The target is a SpoIIAA-like protein from Pontibacter. Its binding site combines a helical surface, partly nonpolar and partly acidic, with a neighboring strand and the adjoining loops.

Target sequence: MVPEAPDYIVIKIKEEDKLLSNVWQRSVTSEEYRAGLSLVKQYLLQHDIHLWLADSRKLANVTFEDQQWLIKKLVPELLTSKLQKIARVMHADVFTYISFEQQMERAYQNHPILAETAQFTSVEAALSWLYLKG

Starting design, a 71-residue minibinder: SREEVERKLERALEALGEAAAHRRGGDPRIFERIARVVVRLIRELEDAGDFDKAIEQLEALEEYVRRLEQQ

In silico complex, binder last:
Amino acid sequence: MVPEAPDYIVIKIKEEDKLLSNVWQRSVTSEEYRAGLSLVKQYLLQHDIHLWLADSRKLANVTFEDQQWLIKKLVPELLTSKLQKIARVMHADVFTYISFEQQMERAYQNHPILAETAQFTSVEAALSWLYLKG
Amino acid sequence: SREEVERKLERALEALGEAAAHRRGGDPRIFERIARVVVRLIRELEDAGDFDKAIEQLEALEEYVRRLEQQ
Repeated sequence: MVPEAPDYIVIKIKEEDKLLSNVWQRSVTSEEYRAGLSLVKQYLLQHDIHLWLADSRKLANVTFEDQQWLIKKLVPELLTSKLQKIARVMHADVFTYISFEQQMERAYQNHPILAETAQFTSVEAALSWLYLKG
Repeated sequence: SREEVERKLERALEALGEAAAHRRGGDPRIFERIARVVVRLIRELEDAGDFDKAIEQLEALEEYVRRLEQQ
């Protein structure tokens, strides 16, 4: 299933695998970032989704304020979801990977853990991990 | 080469662990999580055959650890 979405984000749902994938198509404004993620949230809550693949390789210029919005506003709304694993796809940059891990640690000081989260450089690696049991 | 990547990875993880040990009262789980993230990234690059990129990332990590010790 491929839900209707703005031109800057593609969303795909594979219901038999309980998987939602979103692929950012370009850099976006803060308005587009928050609108795109709000749409993803809507589908995560409307469907029986356990696995989320977020391909953010083309995403740039996400501000600190946008990240705080994600952590403080979006993530809490997802606590009623059935998410178990979240894979983020990013280009290989050790500092970016460490920074994201530290942000998630800070977020979970104030909220229950939403899901196990990991980062990968390719969709193939992310899917492989998402489908592993354990 | 894979051998060079593995040697640099081992050295980087050892340095990271030593930096964590010097932080008395710190939370060692932060460094464990960082180590896990690094290992996963390097393993993925090795499996893709991208050894030059893996070495580049490990050299960047060595600089990060050095800066932590200067704090």

In the starting complex, the binder's second helix runs across target Ala92, Val94, Tyr97, Ile98, Glu101 and Glu105, and reaches the strand and loop from Ala118 to Ser122. Its third helix meets the target between Ala92 and Ile98. All structures and changes in binding come from computational prediction, with nothing measured in the lab. Each round mutates the best design so far, and mutations are carried forward only if they improve on it.

Round 1 tests E44T. Binder Glu44, on the second helix, rests against target Phe120 and Thr121 and hydrogen-bonds to the backbone and side chains of Thr121 and Ser122. The variant comes out behind the starting design in the prediction. Thr44 still touches target Thr121 but makes none of the hydrogen bonds, probably because it is too short to replace the carboxylate at the loop.

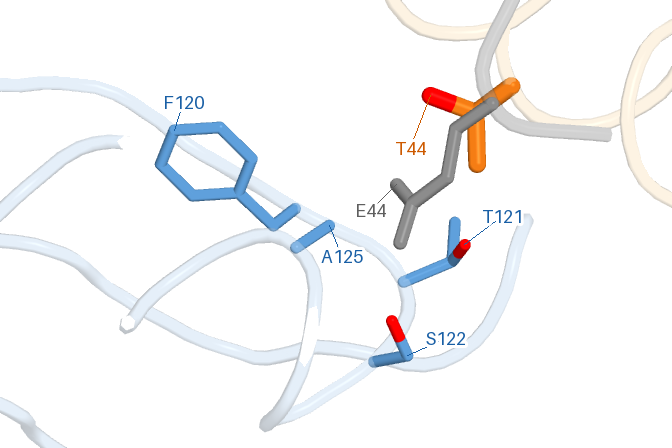
E44T is shown with the old side chain in gray, the new one in orange, and target Phe120, Thr121, Ser122 and Ala125 in blue. Each close-up shows one of several predicted models, with close polar atoms joined by dashes; only those that persist from model to model count as bonds in the text.

In round 2, L41F replaces a leucine that sits among target Ala92, Val94 and Tyr97. The mutation is predicted to destabilize the complex severely. No reliable binding geometry emerges, so the cause can only be inferred: a rigid aromatic ring may not fit the space that leucine fills.

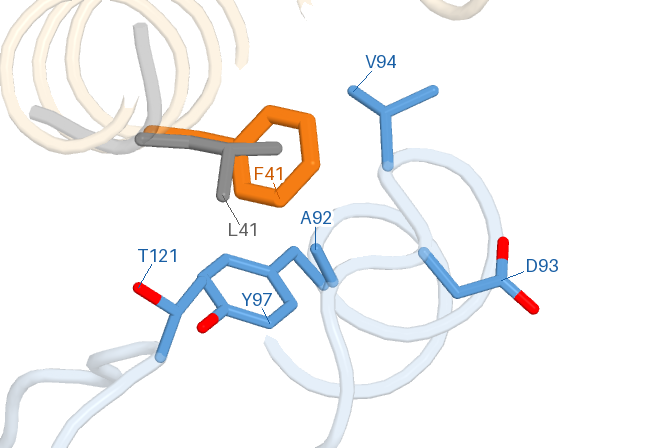
L41F is shown among target Ala92, Asp93, Val94 and Tyr97.

Round 3 combines V37G/L41V/E44R/Q57I. Besides Leu41 and Glu44, it changes binder Val37, which touches target Tyr97 and Glu101, and binder Gln57, which lies against target Asp93 and Val94 and hydrogen-bonds to the Val94 backbone. This design falls far behind in the prediction and cannot be placed on the target with confidence. Removing nonpolar bulk and hydrogen-bonding groups together is a plausible cause, though the share of each mutation is unknown.

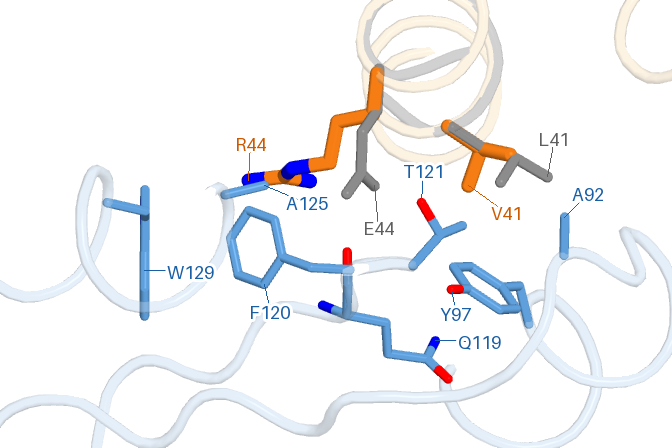
E44R and L41V, overlaid on the earlier design's pose, appear with target Ala92, Tyr97, Phe120 and Thr121.

Round 4 makes A60S on the third helix, where the alanine contacts target Phe95. Predicted binding is about the same, and alanine stays. Ser60 only grazes target Val94 and Phe95, which suggests that the alanine's contact contributes little.

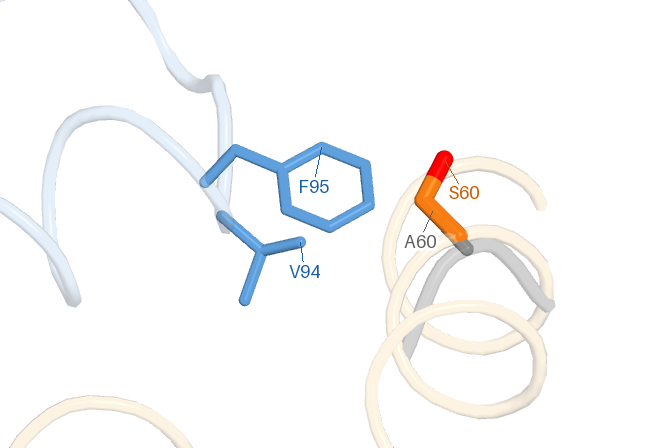
A60S is shown beside target Val94 and Phe95.

Round 5 introduces V38Y at a second-helix valine that makes only marginal contact with target Val94. The prediction puts the variant far behind, with no dependable bound arrangement. Since the valine has little target contact to lose, the likelier problem is that the much larger tyrosine crowds the interface or the binder's own helices.

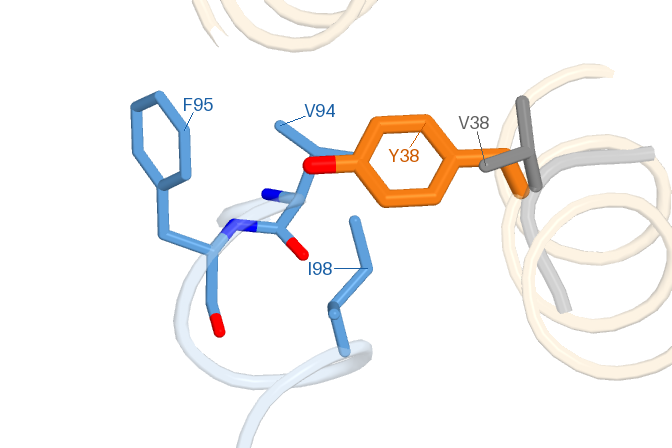
V38Y, overlaid on the earlier design's pose, appears with target Val94, Phe95 and Ile98.

Round 6 applies I30M/L41S/E44I/L61F. Binder Ile30 touches target Glu105 and binder Leu61 brushes target Val94 and Ile98, while Leu41 and Glu44 engage the nonpolar patch and the Thr121 loop, respectively. Together the mutations are predicted to destabilize the complex greatly, and the binder's placement becomes uncertain. The changes at 41 and 44 are reasonable suspects given the earlier single mutations, but this round isolates none of the four.

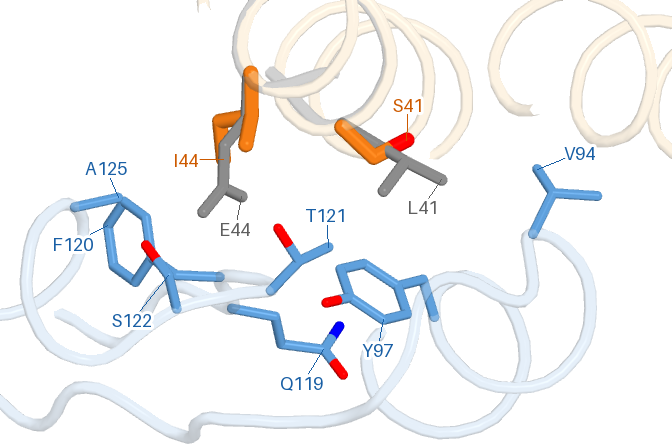
E44I and L41S, overlaid on the earlier design's pose, appear with target Val94, Tyr97, Thr121 and Ser122.

Round 7 tests L41I/K53L/L61I/Y64K. Along with the leucines near target Val94, it replaces binder Lys53, which touches target Ala92, and binder Tyr64, which lies against target Phe95 and Ile98. The combination comes out far behind in the prediction, and its contacts cannot be read reliably. Isoleucine branches closer to the backbone than leucine and may fit differently, and Lys64 would bring a charge to a nonpolar surface. Either could contribute.

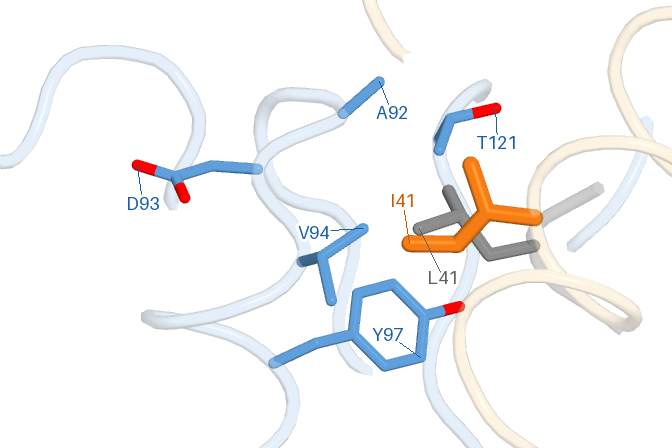
L41I is shown with target Ala92, Asp93, Val94 and Tyr97.

In round 8, E44I alone replaces the glutamate that hydrogen-bonds to target Thr121 and Ser122. A large destabilization of the complex is predicted. Ile44 keeps only a contact with Thr121, and its side chain cannot satisfy the loop's polar groups, which likely explains the loss. Contacts also shift along the helix: binder Val37 gains target Ile98, binder Asp27 and Ile30 move away from target Glu105, and binder Arg33 loses its salt bridge to target Glu101.

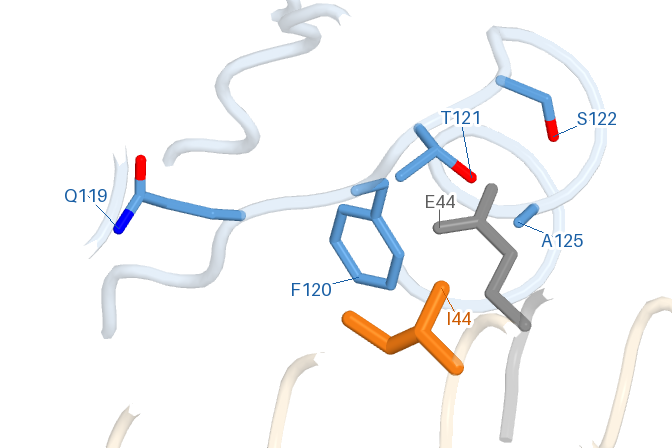
E44I is shown with target Phe120, Thr121 and Ser122.

Round 9 changes the same loop-binding glutamate with E44R. The variant comes out behind in the prediction. Arg44 leans on target Phe120 without hydrogen-bonding to the loop. The shifts of round 8 recur, and binder Leu45 and Gln57 gain contacts with target Thr121 and Ala92, respectively. Arginine is long and polar but donates hydrogen bonds, so the result suggests that this loop needs an acceptor with glutamate's reach.

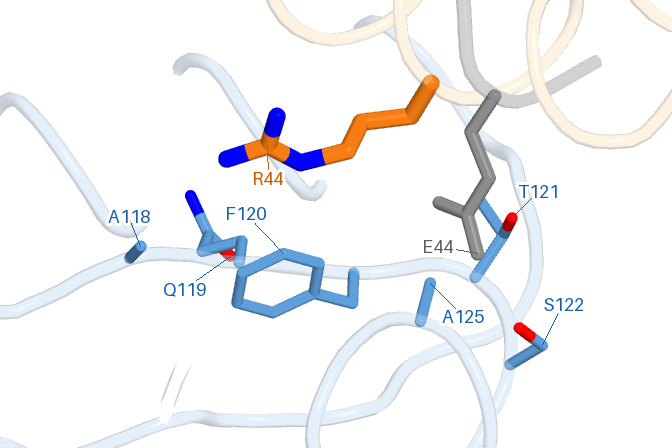
E44R is shown with target Gln119, Phe120, Thr121 and Ser122.

Round 10 combines D27N/V37I/V38Y/L45V. Binder Asp27 lies in a loop near the like-charged target Glu105. On the second helix, Val37 contacts target Tyr97 and Glu101, Val38 skims target Val94, and Leu45 touches target Ala92. The set is predicted to destabilize the complex strongly and yields no trustworthy pose. V38Y had a similar effect alone and could account for this, leaving the other mutations unjudged.

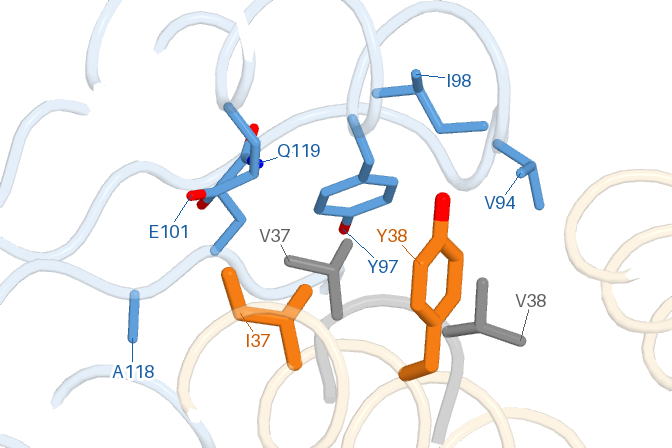
V37I and V38Y are shown with target Val94, Tyr97, Ile98 and Glu101.

Round 11 makes L41D at the leucine facing target Ala92, Val94 and Tyr97. In the prediction this variant lands far behind, without a well-defined position on the target. Aspartate offers less nonpolar surface, and burying its charge against this patch would probably be costly.

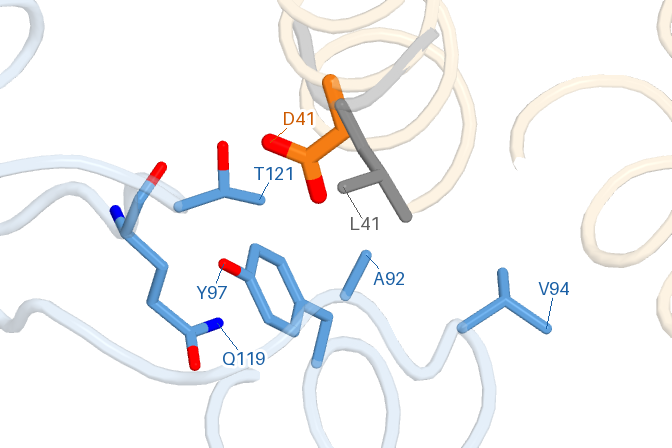
L41D, overlaid on the earlier design's pose, appears with target Ala92, Val94 and Tyr97.

Round 12 tests I30L near the start of the second helix, where isoleucine touches target Glu105. The mutation is predicted to stabilize the complex and is carried forward. Leu30 retains that contact and also reaches target Gln102. Moving the branch point outward seems to let a side chain of the same size lie better along the carbon portions of these polar residues.

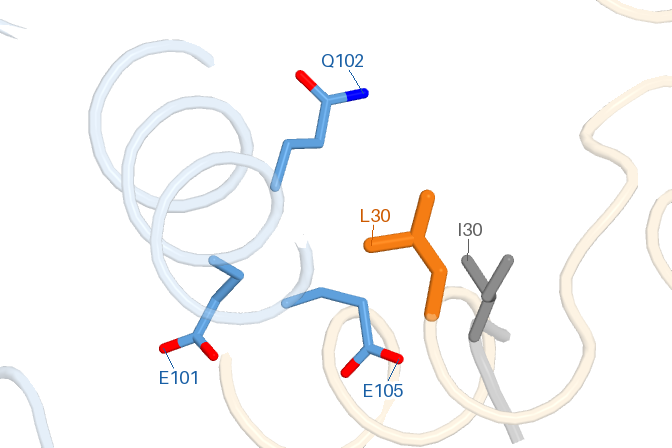
I30L is shown with target Glu101, Gln102 and Glu105.

Round 13 adds L61F on the third helix. In the best design so far, Leu61 rests on target Val94. The variant comes out ahead in the prediction, so L61F joins I30L. Phe61 contacts both Val94 and Ile98 of the target, and the gain plausibly comes from the larger ring covering more of this nonpolar surface. The same mutation was part of round 6, showing that a poor combination can contain a useful change.

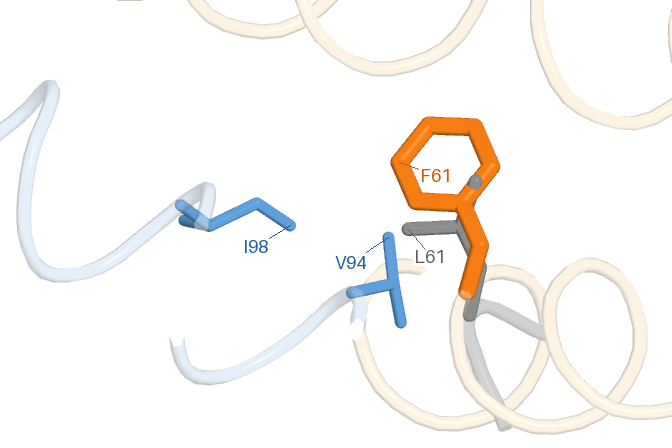
L61F is shown beside target Val94 and Ile98.

Round 14 applies V37I/R40I/E44Q/L45M along the second helix. At this stage Val37 touches target Tyr97, Glu101 and Gln119, Arg40 lies on target Ala118 and Phe120, and Leu45 meets target Ala92. Glu44 holds its loop hydrogen bonds and also touches target Ala125. The prediction places this design far behind, and no credible pose is found. Neutralizing Glu44 and shortening Arg40 may loosen the hold on the strand and loop, although the effects cannot be separated.

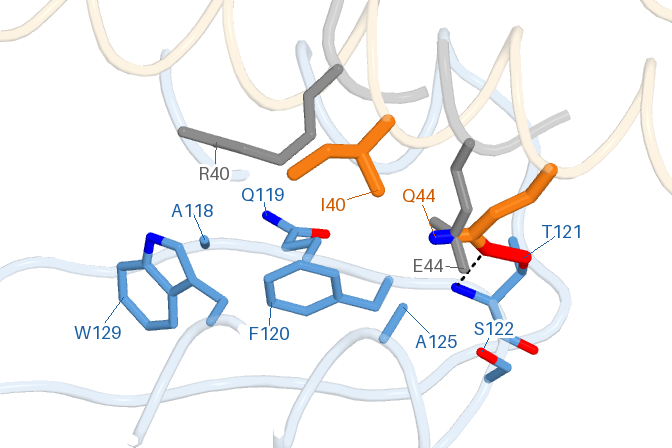
E44Q and R40I are shown with target Ala118, Phe120, Thr121 and Ser122.

In round 15, A60M lengthens the alanine next to target Phe95. The variant comes out roughly level in the prediction and is not kept. Met60 contacts target Val94 as well as Phe95, but the added contact brings no evident benefit. Taken with the serine result, this suggests a position that is fairly indifferent to its side chain.

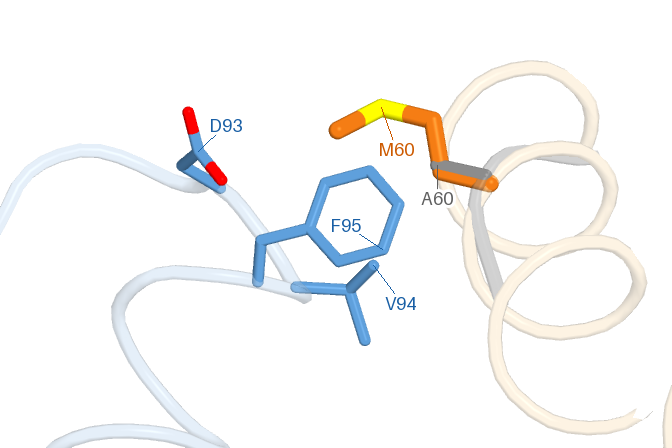
A60M is shown with target Asp93, Val94 and Phe95.

Round 16 combines I34V/V37A/R43N/A60G. On the binder, Ile34 touches target Ile98, Val37 touches target Tyr97, Glu101 and Gln119, and Ala60 touches target Phe95, while Arg43 has no consistent partner on the target. The set is predicted to stabilize the complex, and all four mutations are carried forward.

Val34 keeps the contact with target Ile98, Ala37 retains only Glu101, Gly60 is barely within reach of Val94 and Phe95, and Asn43 stays off the interface. Binder Arg33 gains target Met104, but binder Phe61 loses its packing against target Val94 and Ile98, and binder Tyr64 loses target Phe95. These contacts do not explain the gain. Smaller side chains may let the helices settle differently, but no single mutation can be credited.

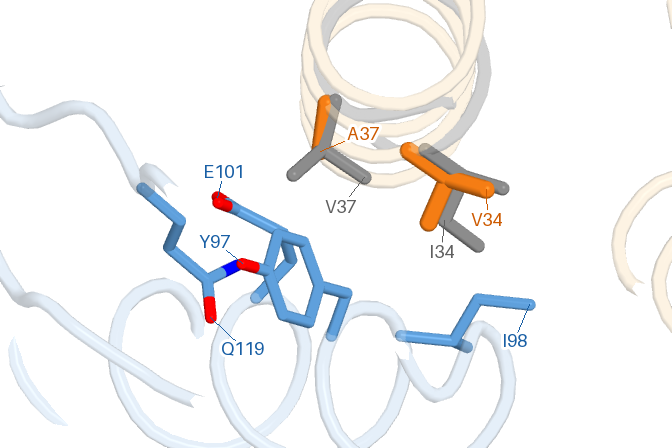
V37A and I34V are shown with target Tyr97, Ile98, Glu101 and Gln119.

Round 17 tests I55L at a third-helix residue with no persistent target contact. The prediction is essentially unchanged, and isoleucine stays. Leu55 does not engage the target either, consistent with a conservative exchange away from the interface.

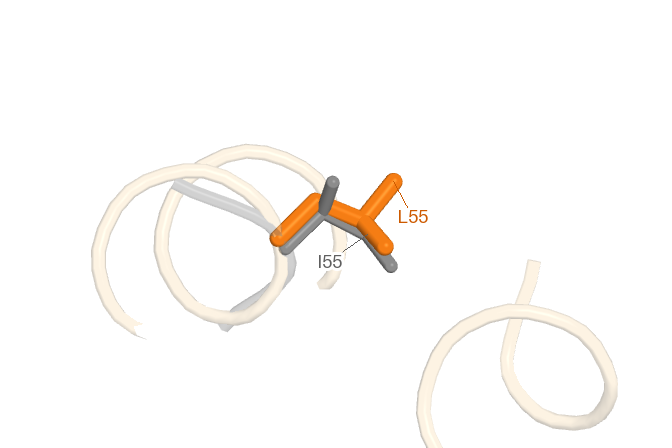
I55L is shown with no target residue close enough to be drawn.

The best design overall is that of round 16, which carries I30L/I34V/V37A/R43N/A60G/L61F and comes out far ahead of the starting design in the prediction. Its interface is modelled with confidence.

Final sequence: SREEVERKLERALEALGEAAAHRRGGDPRLFERVARAVVRLINELEDAGDFDKAIEQLEGFEEYVRRLEQQ

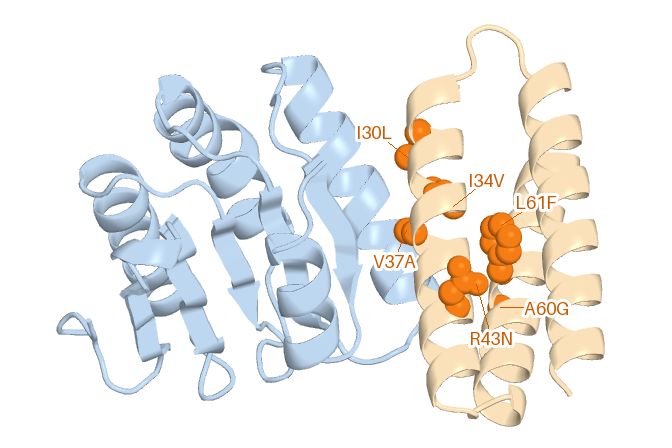
The whole final complex is shown with the target in pale blue, the binder in pale orange, and side chains that differ from the start as orange spheres.

Against this target, the predictions favor a binder anchored by two residues on its second helix. One is leucine at 41, fitted among target Ala92, Val94 and Tyr97. The other is glutamate at 44, accepting hydrogen bonds from the target's Thr121 and Ser122 loop. Around them in the final model, binder Arg40 covers target Ala118 and Phe120, Leu45 meets target Ala92, Gln57 hydrogen-bonds to the target's Val94 backbone, and Val34 and Tyr64 share target Ile98. At the acidic end of the site, binder Arg29 and Arg33 form salt bridges with target Glu105 and Glu101, respectively. None of these supporting residues is tested alone.

The predictions also favor leucine over isoleucine at binder position 30 and phenylalanine over leucine at 61, although the ring's target contacts do not persist in the final model. Smaller side chains at 34, 37, 43 and 60 are favored as a group, while the single changes at 55 and 60 make little difference. What the predictions advise against is phenylalanine or aspartate at 41, a bulky tyrosine at 38, and replacements at 44 that give up the glutamate's hydrogen bonds to the loop.